# Designing a minibinder against a PepSY-like domain

A tyrosine on a loop, just past the end of a helix, marks this site on a PepSY-like domain-containing protein from an unclassified Flavobacterium. Around it lie an asparagine, a second tyrosine and several nonpolar side chains. The binder is a 63-residue helical minibinder. All structures and outcomes described here are computed predictions, and none has been measured.

Target sequence: MKKTFFLTFVMMFIGLSVSAQDIALTKEQLPKGIQTFISKNFSDKVFRSAKLDKELLNQKYEVKFEDGTEVDFDKNSRMIQAECKTGLPSSIVSKEIQDYVTKNYGINYIVEWELKTGNRQEIKLDNKIEMIFNDKGQFLRLD

Starting binder: MTEADREQIRREARRLLREGGVVAGNLYQREMVERFGAENMKPIWRIVHDEIMAHNAAEAAAQ

Co-folded model of the target and the binder:
């Protein structure tokens, strides 16, 4: 627990005194691109909460659904991370990655996706196997 | 997990893939992680993954 002790007197201004740096948002306060993405790809889920996380230089939006599904977006409404314990919708993972999983792990399904440096893509299956793919969706390695 | 265990897993995975395809390999991989525990999870994944890839390559070459 961080005490945001207020040295407000000064400049504290700094918004720095807000240790959480999180701003709660309603669904309607999300950028329109995020609203569209959610309504298209997660229409079967019940919205629970959203927030803008302003830690450091990389702002992100975090959207949570009542079933525990979470999707994170960057400031340009691009998905950068998603997780769903019952399986991510196929519409948000590239066909190349889906095909690889279907061919080689047909009893399994994707529960996490994350954008990594160099636009590499990491997935996690329900059996906890983690795989790295390149920006074109070609398999690189298990991780 | 011993080297003998690894070789046994490799042999069994190869046999099961030959007999029952990728699904049999997937089920075996799951069973072995349950049997040997989470600390052996990554070596088991890699062993069985390599056997799946070899199986698929052999099937493609047989066309």
């Amino acid at each position: 627990m961080k005490k945001t002790f207020f040295l407000t007197f000064v400049m504290m201004f700094i918004g720095l005194s807000v240790s959480a740096q999180d701003i709660a948002l309603t669904k309607e306060q999300l950028p329109k691109g995020i609203q569209t993405f959610i309504s298209k790809n997660f229409s079967d889920k019940v919205f629970r909460s959203a927030k803008l996380d302003k830690e450091l230089l990389n702002q992100k939006y975090e959207v949570k659904f009542e079933d525990g599904t979470e999707v994170d977006f960057d400031k340009n409404s691009r998905m950068i991370q998603a997780e769903c314990k019952t399986g991510l919708p196929s519409s948000i993972v590239s066909k190349e990655i889906q095909d690889y999983v279907t061919k080689n792990y047909g009893i399994n399904y994707i529960v996490e996706w994350e954008l990594k440096t160099g636009n590499r893509q990491e997935i996690k299956l329900d059996n906890k196997i983690e795989m790295i793919f390149n920006d074109k969706g070609q398999f690189l390695r298990l991780d | 997990m011993t080297e003998a265990d690894r070789e046994q897993i490799r042999r069994e995975a190869r046999r099961l893939l030959r007999e029952g395809g990728v699904v049999a390999g997937n089920l075996y991989q799951r069973e072995m992680v349950e049997r040997f525990g989470a600390e052996n999870m990554k070596p088991i994944w890699r062993i069985v993954h390599d056997e799946i890839m070899a199986h698929n390559a052999a099937e493609a070459a047989a066309q």

Two binder helices meet the target, whose site residues are numbered from 100 upward. On helix 2, V22 rests against target N104, V23 and L27 meet target I107, and N26 hydrogen bonds to the target backbone. On helix 3, W45 lies on a target strand, H49 reaches target Y100 and Y105, and I52, M53 and N56 gather around target N104.

Each round makes one or more substitutions in the parent, meaning the best design so far. Only an improved variant replaces it.

## Round 1

Binder H49, on helix 3, hydrogen bonds to target Y100 and Y105 and nestles against both rings, F139 and L142. How does binding shift, if at all, with H to V at position 49?

Prediction: It shifts sharply downward. The variant has no reliable placement on the target, and H49 stays. Valine is shorter and its side chain cannot hydrogen bond, so it probably leaves both tyrosines without their partner.

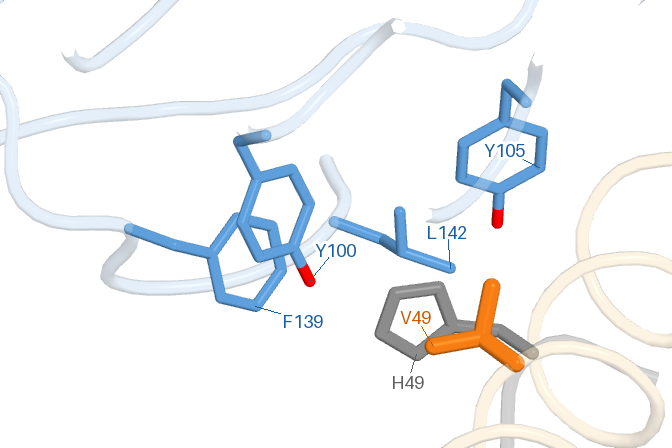
H to V at position 49, with the old side chain gray, the new one orange, and target Y100, Y105, F139 and L142 blue. These views use one predicted model apiece and draw its polar contacts as dashes; only those that persist from model to model count as bonds in the text.

## Round 2

Binder N26, on helix 2, hydrogen bonds to the backbone of target N104 and G106 and touches Y105 and I107. Is binding increased, decreased or unchanged by N to R at position 26?

Prediction: Greatly decreased. No convincing complex emerges, and the parent keeps N26. Backbone hydrogen bonds demand close control of distance and angle, which a short amide likely provides here and a long arginine does not.

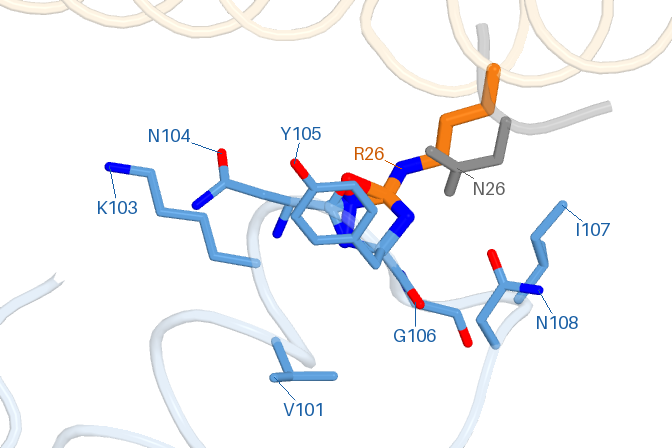
N to R at position 26, beside target N104, Y105, G106 and I107.

## Round 3

Binder V22, on helix 2, rests against target N104, while K42, on helix 3, grazes target D143. What happens to binding with V to D at position 22 and K to L at position 42?

Prediction: It likely goes far down. The binding geometry becomes uncertain, and both substitutions are dropped. Aspartate may bury a charge beside N104, and leucine may remove a weak attraction to D143, but their effects cannot be separated.

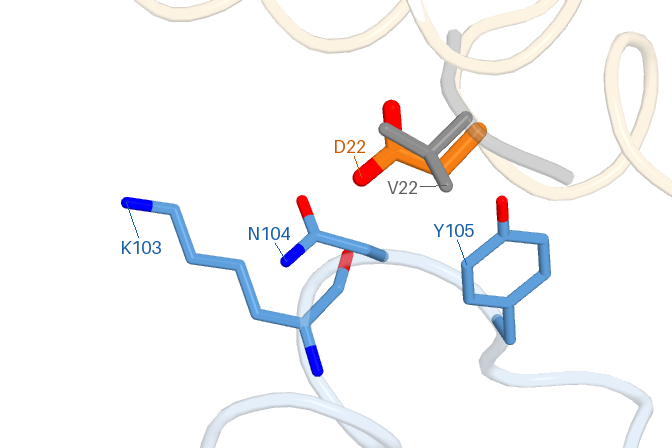
V to D at position 22, near target K103, N104 and Y105.

## Round 4

On binder helix 3, M41 has no lasting target contact, while H49 bonds to target Y100 and Y105. Does M to S at position 41, with H to M at position 49, compromise recognition of the target?

Prediction: Yes, severely. The variant cannot be placed with confidence, and the parent stands. Methionine probably fails to replace histidine's hydrogen bonds, in line with round 1, although the serine could also contribute.

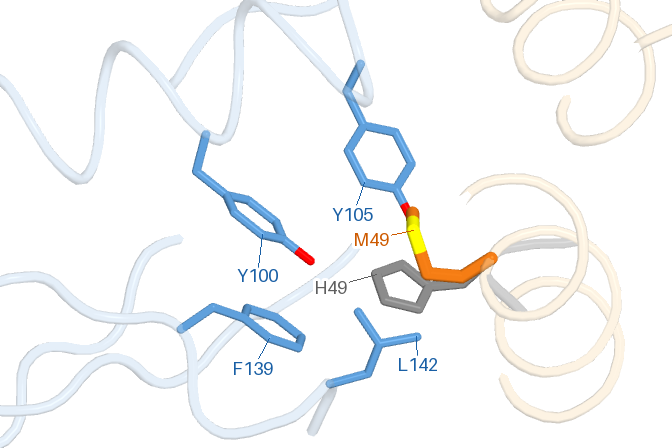
H to M at position 49, among target Y100, Y105, F139 and L142.

## Round 5

Binder W45, on helix 3, lies against the target strand residues K128 and I129. Relative to the parent, does W to M at position 45 give a tighter or a looser binder?

Prediction: Neither; expected affinity is about the same, so W45 stays. Methionine keeps I129 and trades K128 for target N127, while binder M53 loses touch with target N104. A flexible nonpolar chain seems able to stand in for the large ring.

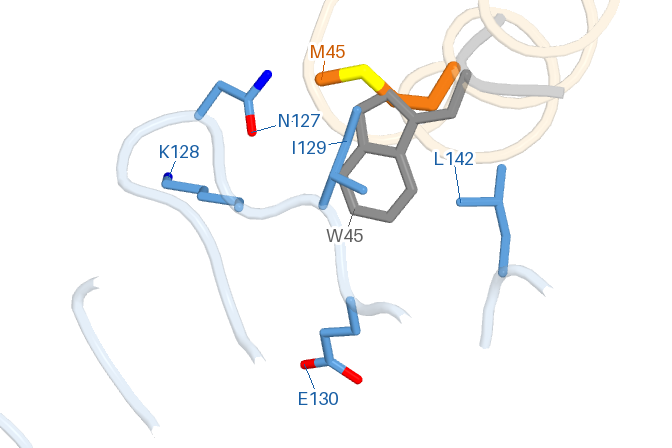
W to M at position 45, beside target N127, K128 and I129.

## Round 6

Binder V23, on helix 2, sits against I107 in a target loop. Which way, if any, does binding shift with V to T at position 23?

Prediction: It shifts upward, and T23 joins the parent. Threonine only brushes I107, so the contacts do not explain the gain. It resembles valine in shape but swaps a methyl for a hydroxyl, which might suit a partly exposed position.

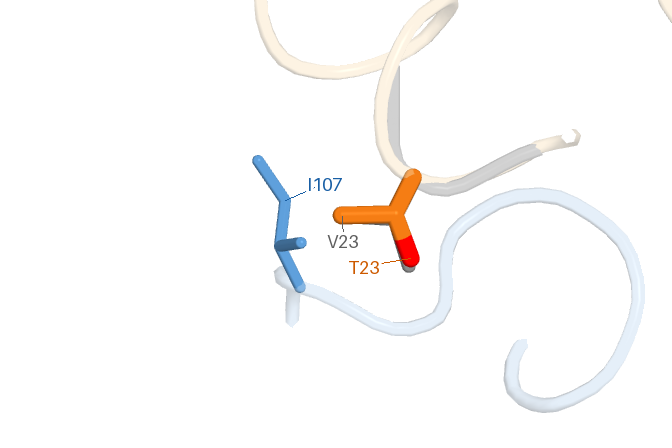
V to T at position 23, next to target I107.

## Round 7

Binder I52, on helix 3, presses against target N104. Does I to N at position 52 leave binding increased, decreased or unchanged?

Prediction: Decreased, by a wide margin. No dependable bound structure results, and I52 remains. Although its neighbor N104 is polar, isoleucine probably supplies a closely fitting surface that asparagine cannot match. Asparagine is also less favorable within a helix.

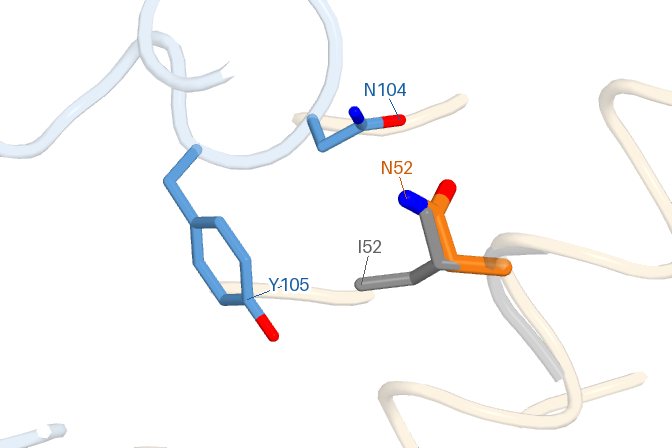
I to N at position 52, facing target N104 and Y105.

## Round 8

The parent still has I52 against target N104. What happens to binding with I to Y at position 52?

Prediction: It likely drops steeply. The binder's position on the target is left in doubt, and tyrosine is not kept. Its ring may be too bulky for the space. Together with round 7, this suggests that both shape and nonpolar character matter here.

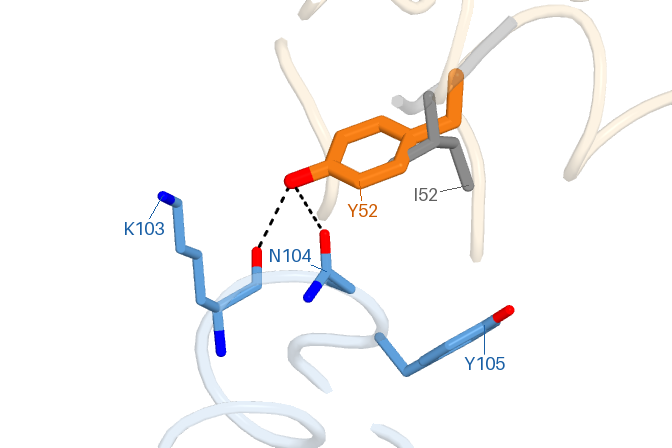
I to Y at position 52, near target K103, N104 and Y105.

## Round 9

Binder R30, on helix 2, makes only glancing contact with target I107. Does R to I at position 30 compromise recognition?

Prediction: Yes, badly. There is no trustworthy model of the complex, and R30 stays. So faint a contact does not account for so large a loss. Arginine may support the binder's own helix or contribute through its charge.

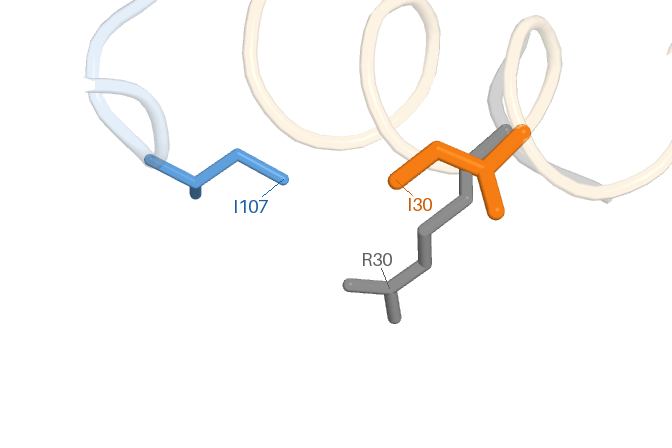
R to I at position 30, near target I107.

## Round 10

Binder W45 covers target K128 and I129, and one helical turn away H49 bonds to the two target tyrosines. Is the variant with W to K at position 45 and H to I at position 49 tighter or looser than the parent?

Prediction: Far looser. It finds no clear docking arrangement and is discarded. Lysine brings a positive charge near K128, and isoleucine lacks histidine's hydrogen-bonding groups. Either or both could be responsible.

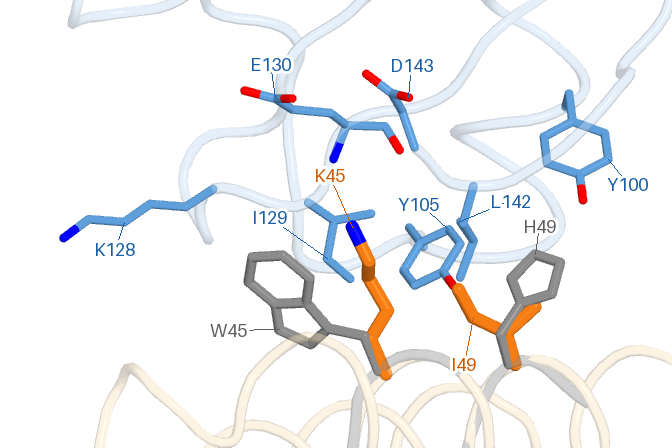
W to K at position 45 and H to I at position 49, with target Y100, Y105, K128 and I129.

## Round 11

Binder W45 continues to rest on target K128 and I129. How does binding shift, if at all, with W to E at position 45?

Prediction: It shifts far downward. The bound arrangement is unreliable, and W45 is retained. Glutamate could in principle pair with K128, but this patch appears to want nonpolar cover for I129 and the lysine's hydrocarbon stem.

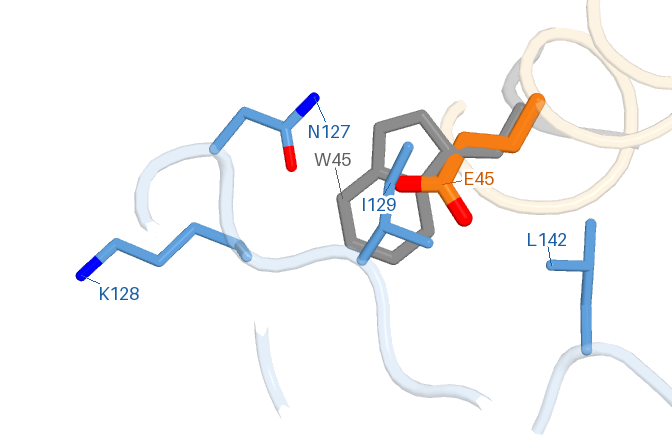
W to E at position 45, beside target N127, K128, I129 and L142.

## Round 12

Binder L27, on helix 2, leans on target I107. How would you classify binding after L to K at position 27: increased, decreased or unchanged?

Prediction: Decreased, so L27 stays. Lysine only skims I107. Its charged tip probably prefers water, making it a poorer neighbor for a nonpolar target side chain.

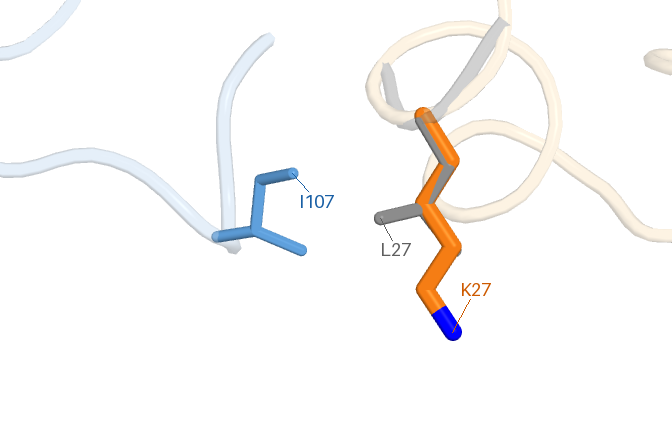
L to K at position 27, next to target I107.

## Round 13

Binder L27 again starts in contact with target I107. What happens to binding with L to I at position 27?

Prediction: It likely stays about level, and the parent is unchanged. Isoleucine touches I107 only lightly, as lysine does. Reduced contact alone therefore seems tolerable, and the loss in round 12 more plausibly comes from the charge.

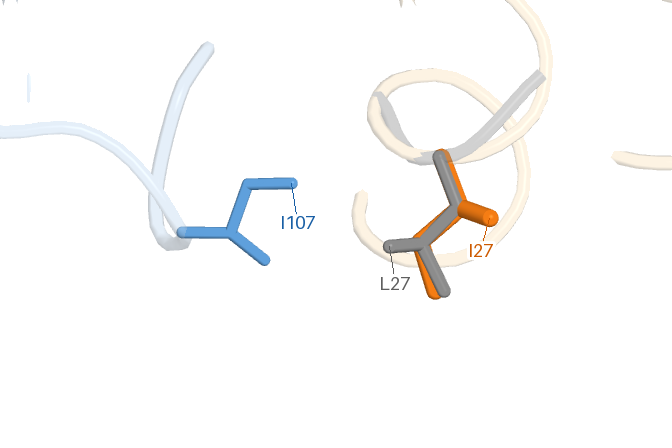
L to I at position 27, next to target I107.

## Round 14

The double ring of binder W45 spans target K128 and I129. Does W to F at position 45 compromise recognition?

Prediction: No, recognition improves, and F45 is carried forward. Phenylalanine keeps both contacts, and binder M41 now settles against K128 as well. The smaller ring may preserve the nonpolar cover while letting this part of helix 3 fit the strand more closely.

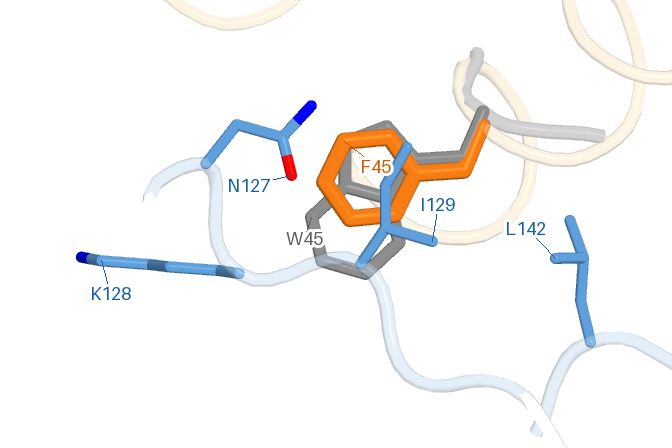
W to F at position 45, beside target N127, K128, I129 and L142.

## Round 15

In the new parent, H49 still bonds to target Y100 and Y105 and touches F139 and L142. Does H to Q at position 49 make the binder tighter or looser?

Prediction: Much looser. No credible placement is found, so H49 remains. Glutamine can both donate and accept hydrogen bonds, so polarity alone appears insufficient. Histidine's flat, rigid ring probably positions its polar atoms while also fitting the nonpolar surroundings.

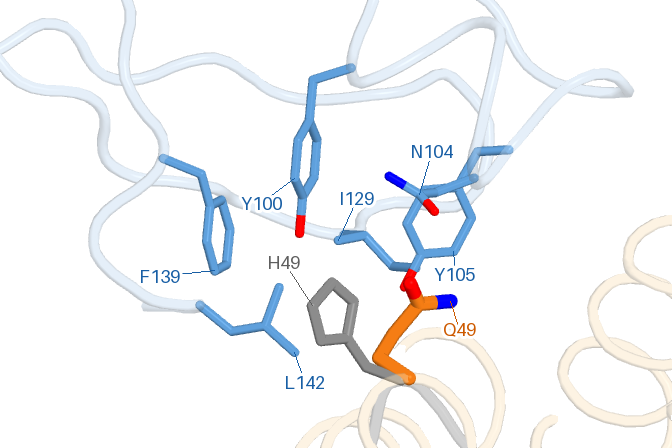
H to Q at position 49, among target Y100, Y105, F139 and L142.

## Round 16

Binder Q29, on helix 2, lightly brushes target Y105, N127 and I129. Binder N56, on helix 3, rests on target K103 and hydrogen bonds to N104. How does binding shift, if at all, with Q to E at position 29 and N to H at position 56?

Prediction: It shifts upward, and both substitutions enter the parent. Each new residue keeps its predecessor's contacts. Elsewhere, binder H49 loses its hydrogen bond to Y105, and both H49 and M53 stop packing against Y100, so the contacts offer no clear reason for the gain. Histidine might cover K103 better, or glutamate might complement the site's lysines, but neither is tested alone.

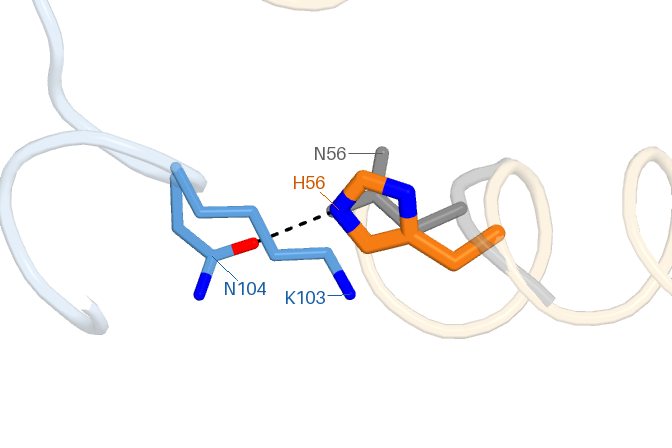
N to H at position 56, facing target K103 and N104.

## Round 17

On binder helix 2, V22 meets target N104, and E29 grazes target Y105, N127 and I129. Is binding increased, decreased or unchanged by V to S at position 22 with E to Y at position 29?

Prediction: Strongly decreased. The complex is too uncertain to read contacts from, and neither substitution is kept. As in round 3, a polar replacement for V22 may weaken the fit against N104, but the bulky tyrosine could equally crowd the interface.

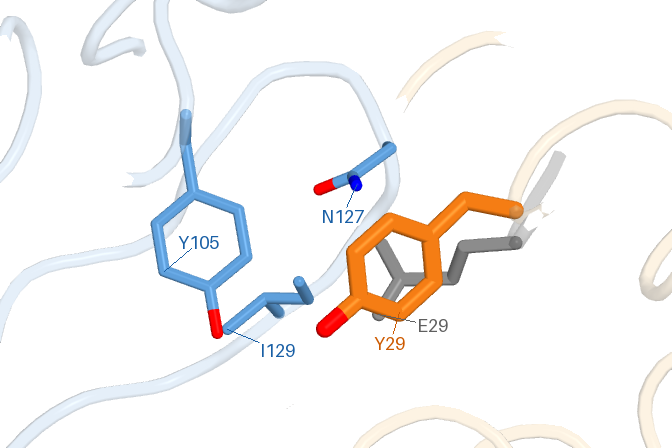
E to Y at position 29, near target Y105, N127 and I129.

## The final design

The best design is the parent formed in round 16, which is predicted to be far better than the start and has a confidently modelled interface. It carries V to T at position 23, Q to E at position 29, W to F at position 45 and N to H at position 56.

Final binder: MTEADREQIRREARRLLREGGVTAGNLYEREMVERFGAENMKPIFRIVHDEIMAHHAAEAAAQ

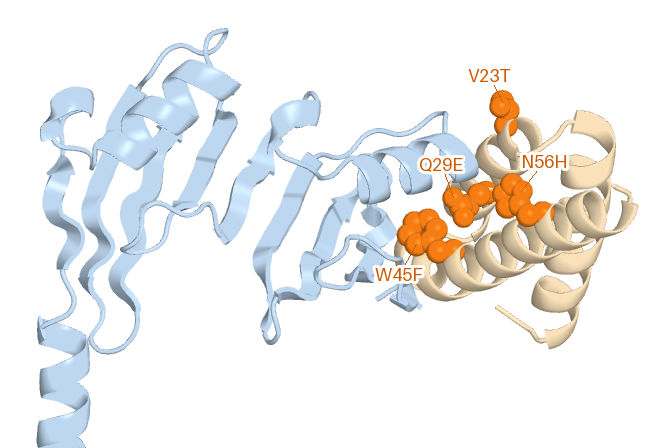
The whole final complex, with the target pale blue, the binder pale orange and the side chains that differ from the start as orange spheres.

## What this target wants from a binder

The predictions favor two polar anchors supported by nonpolar packing. Binder H49 hydrogen bonds to target Y100 and fits against Y105, F139 and L142, and every variant that replaces it fares far worse. Binder N26 offers a short amide to the backbone of target N104 and G106, where arginine is strongly disfavored.

Over target K128 and I129, the predictions favor an uncharged, nonpolar residue at binder position 45, with phenylalanine the best tried and M41 alongside. They prefer isoleucine at 52, against target N104 and Y105, and accept leucine or isoleucine at 27, near target I107. At the margins they favor threonine at 23 and, as a pair, E29 and H56, the latter contacting target K103 and N104.

The same predictions argue against glutamate at 45, lysine at 27, and asparagine or tyrosine at 52. Keeping V22 looks prudent, although it is only ever changed alongside another residue. R30 is also worth keeping despite its faint contact, since isoleucine there brings a large predicted loss.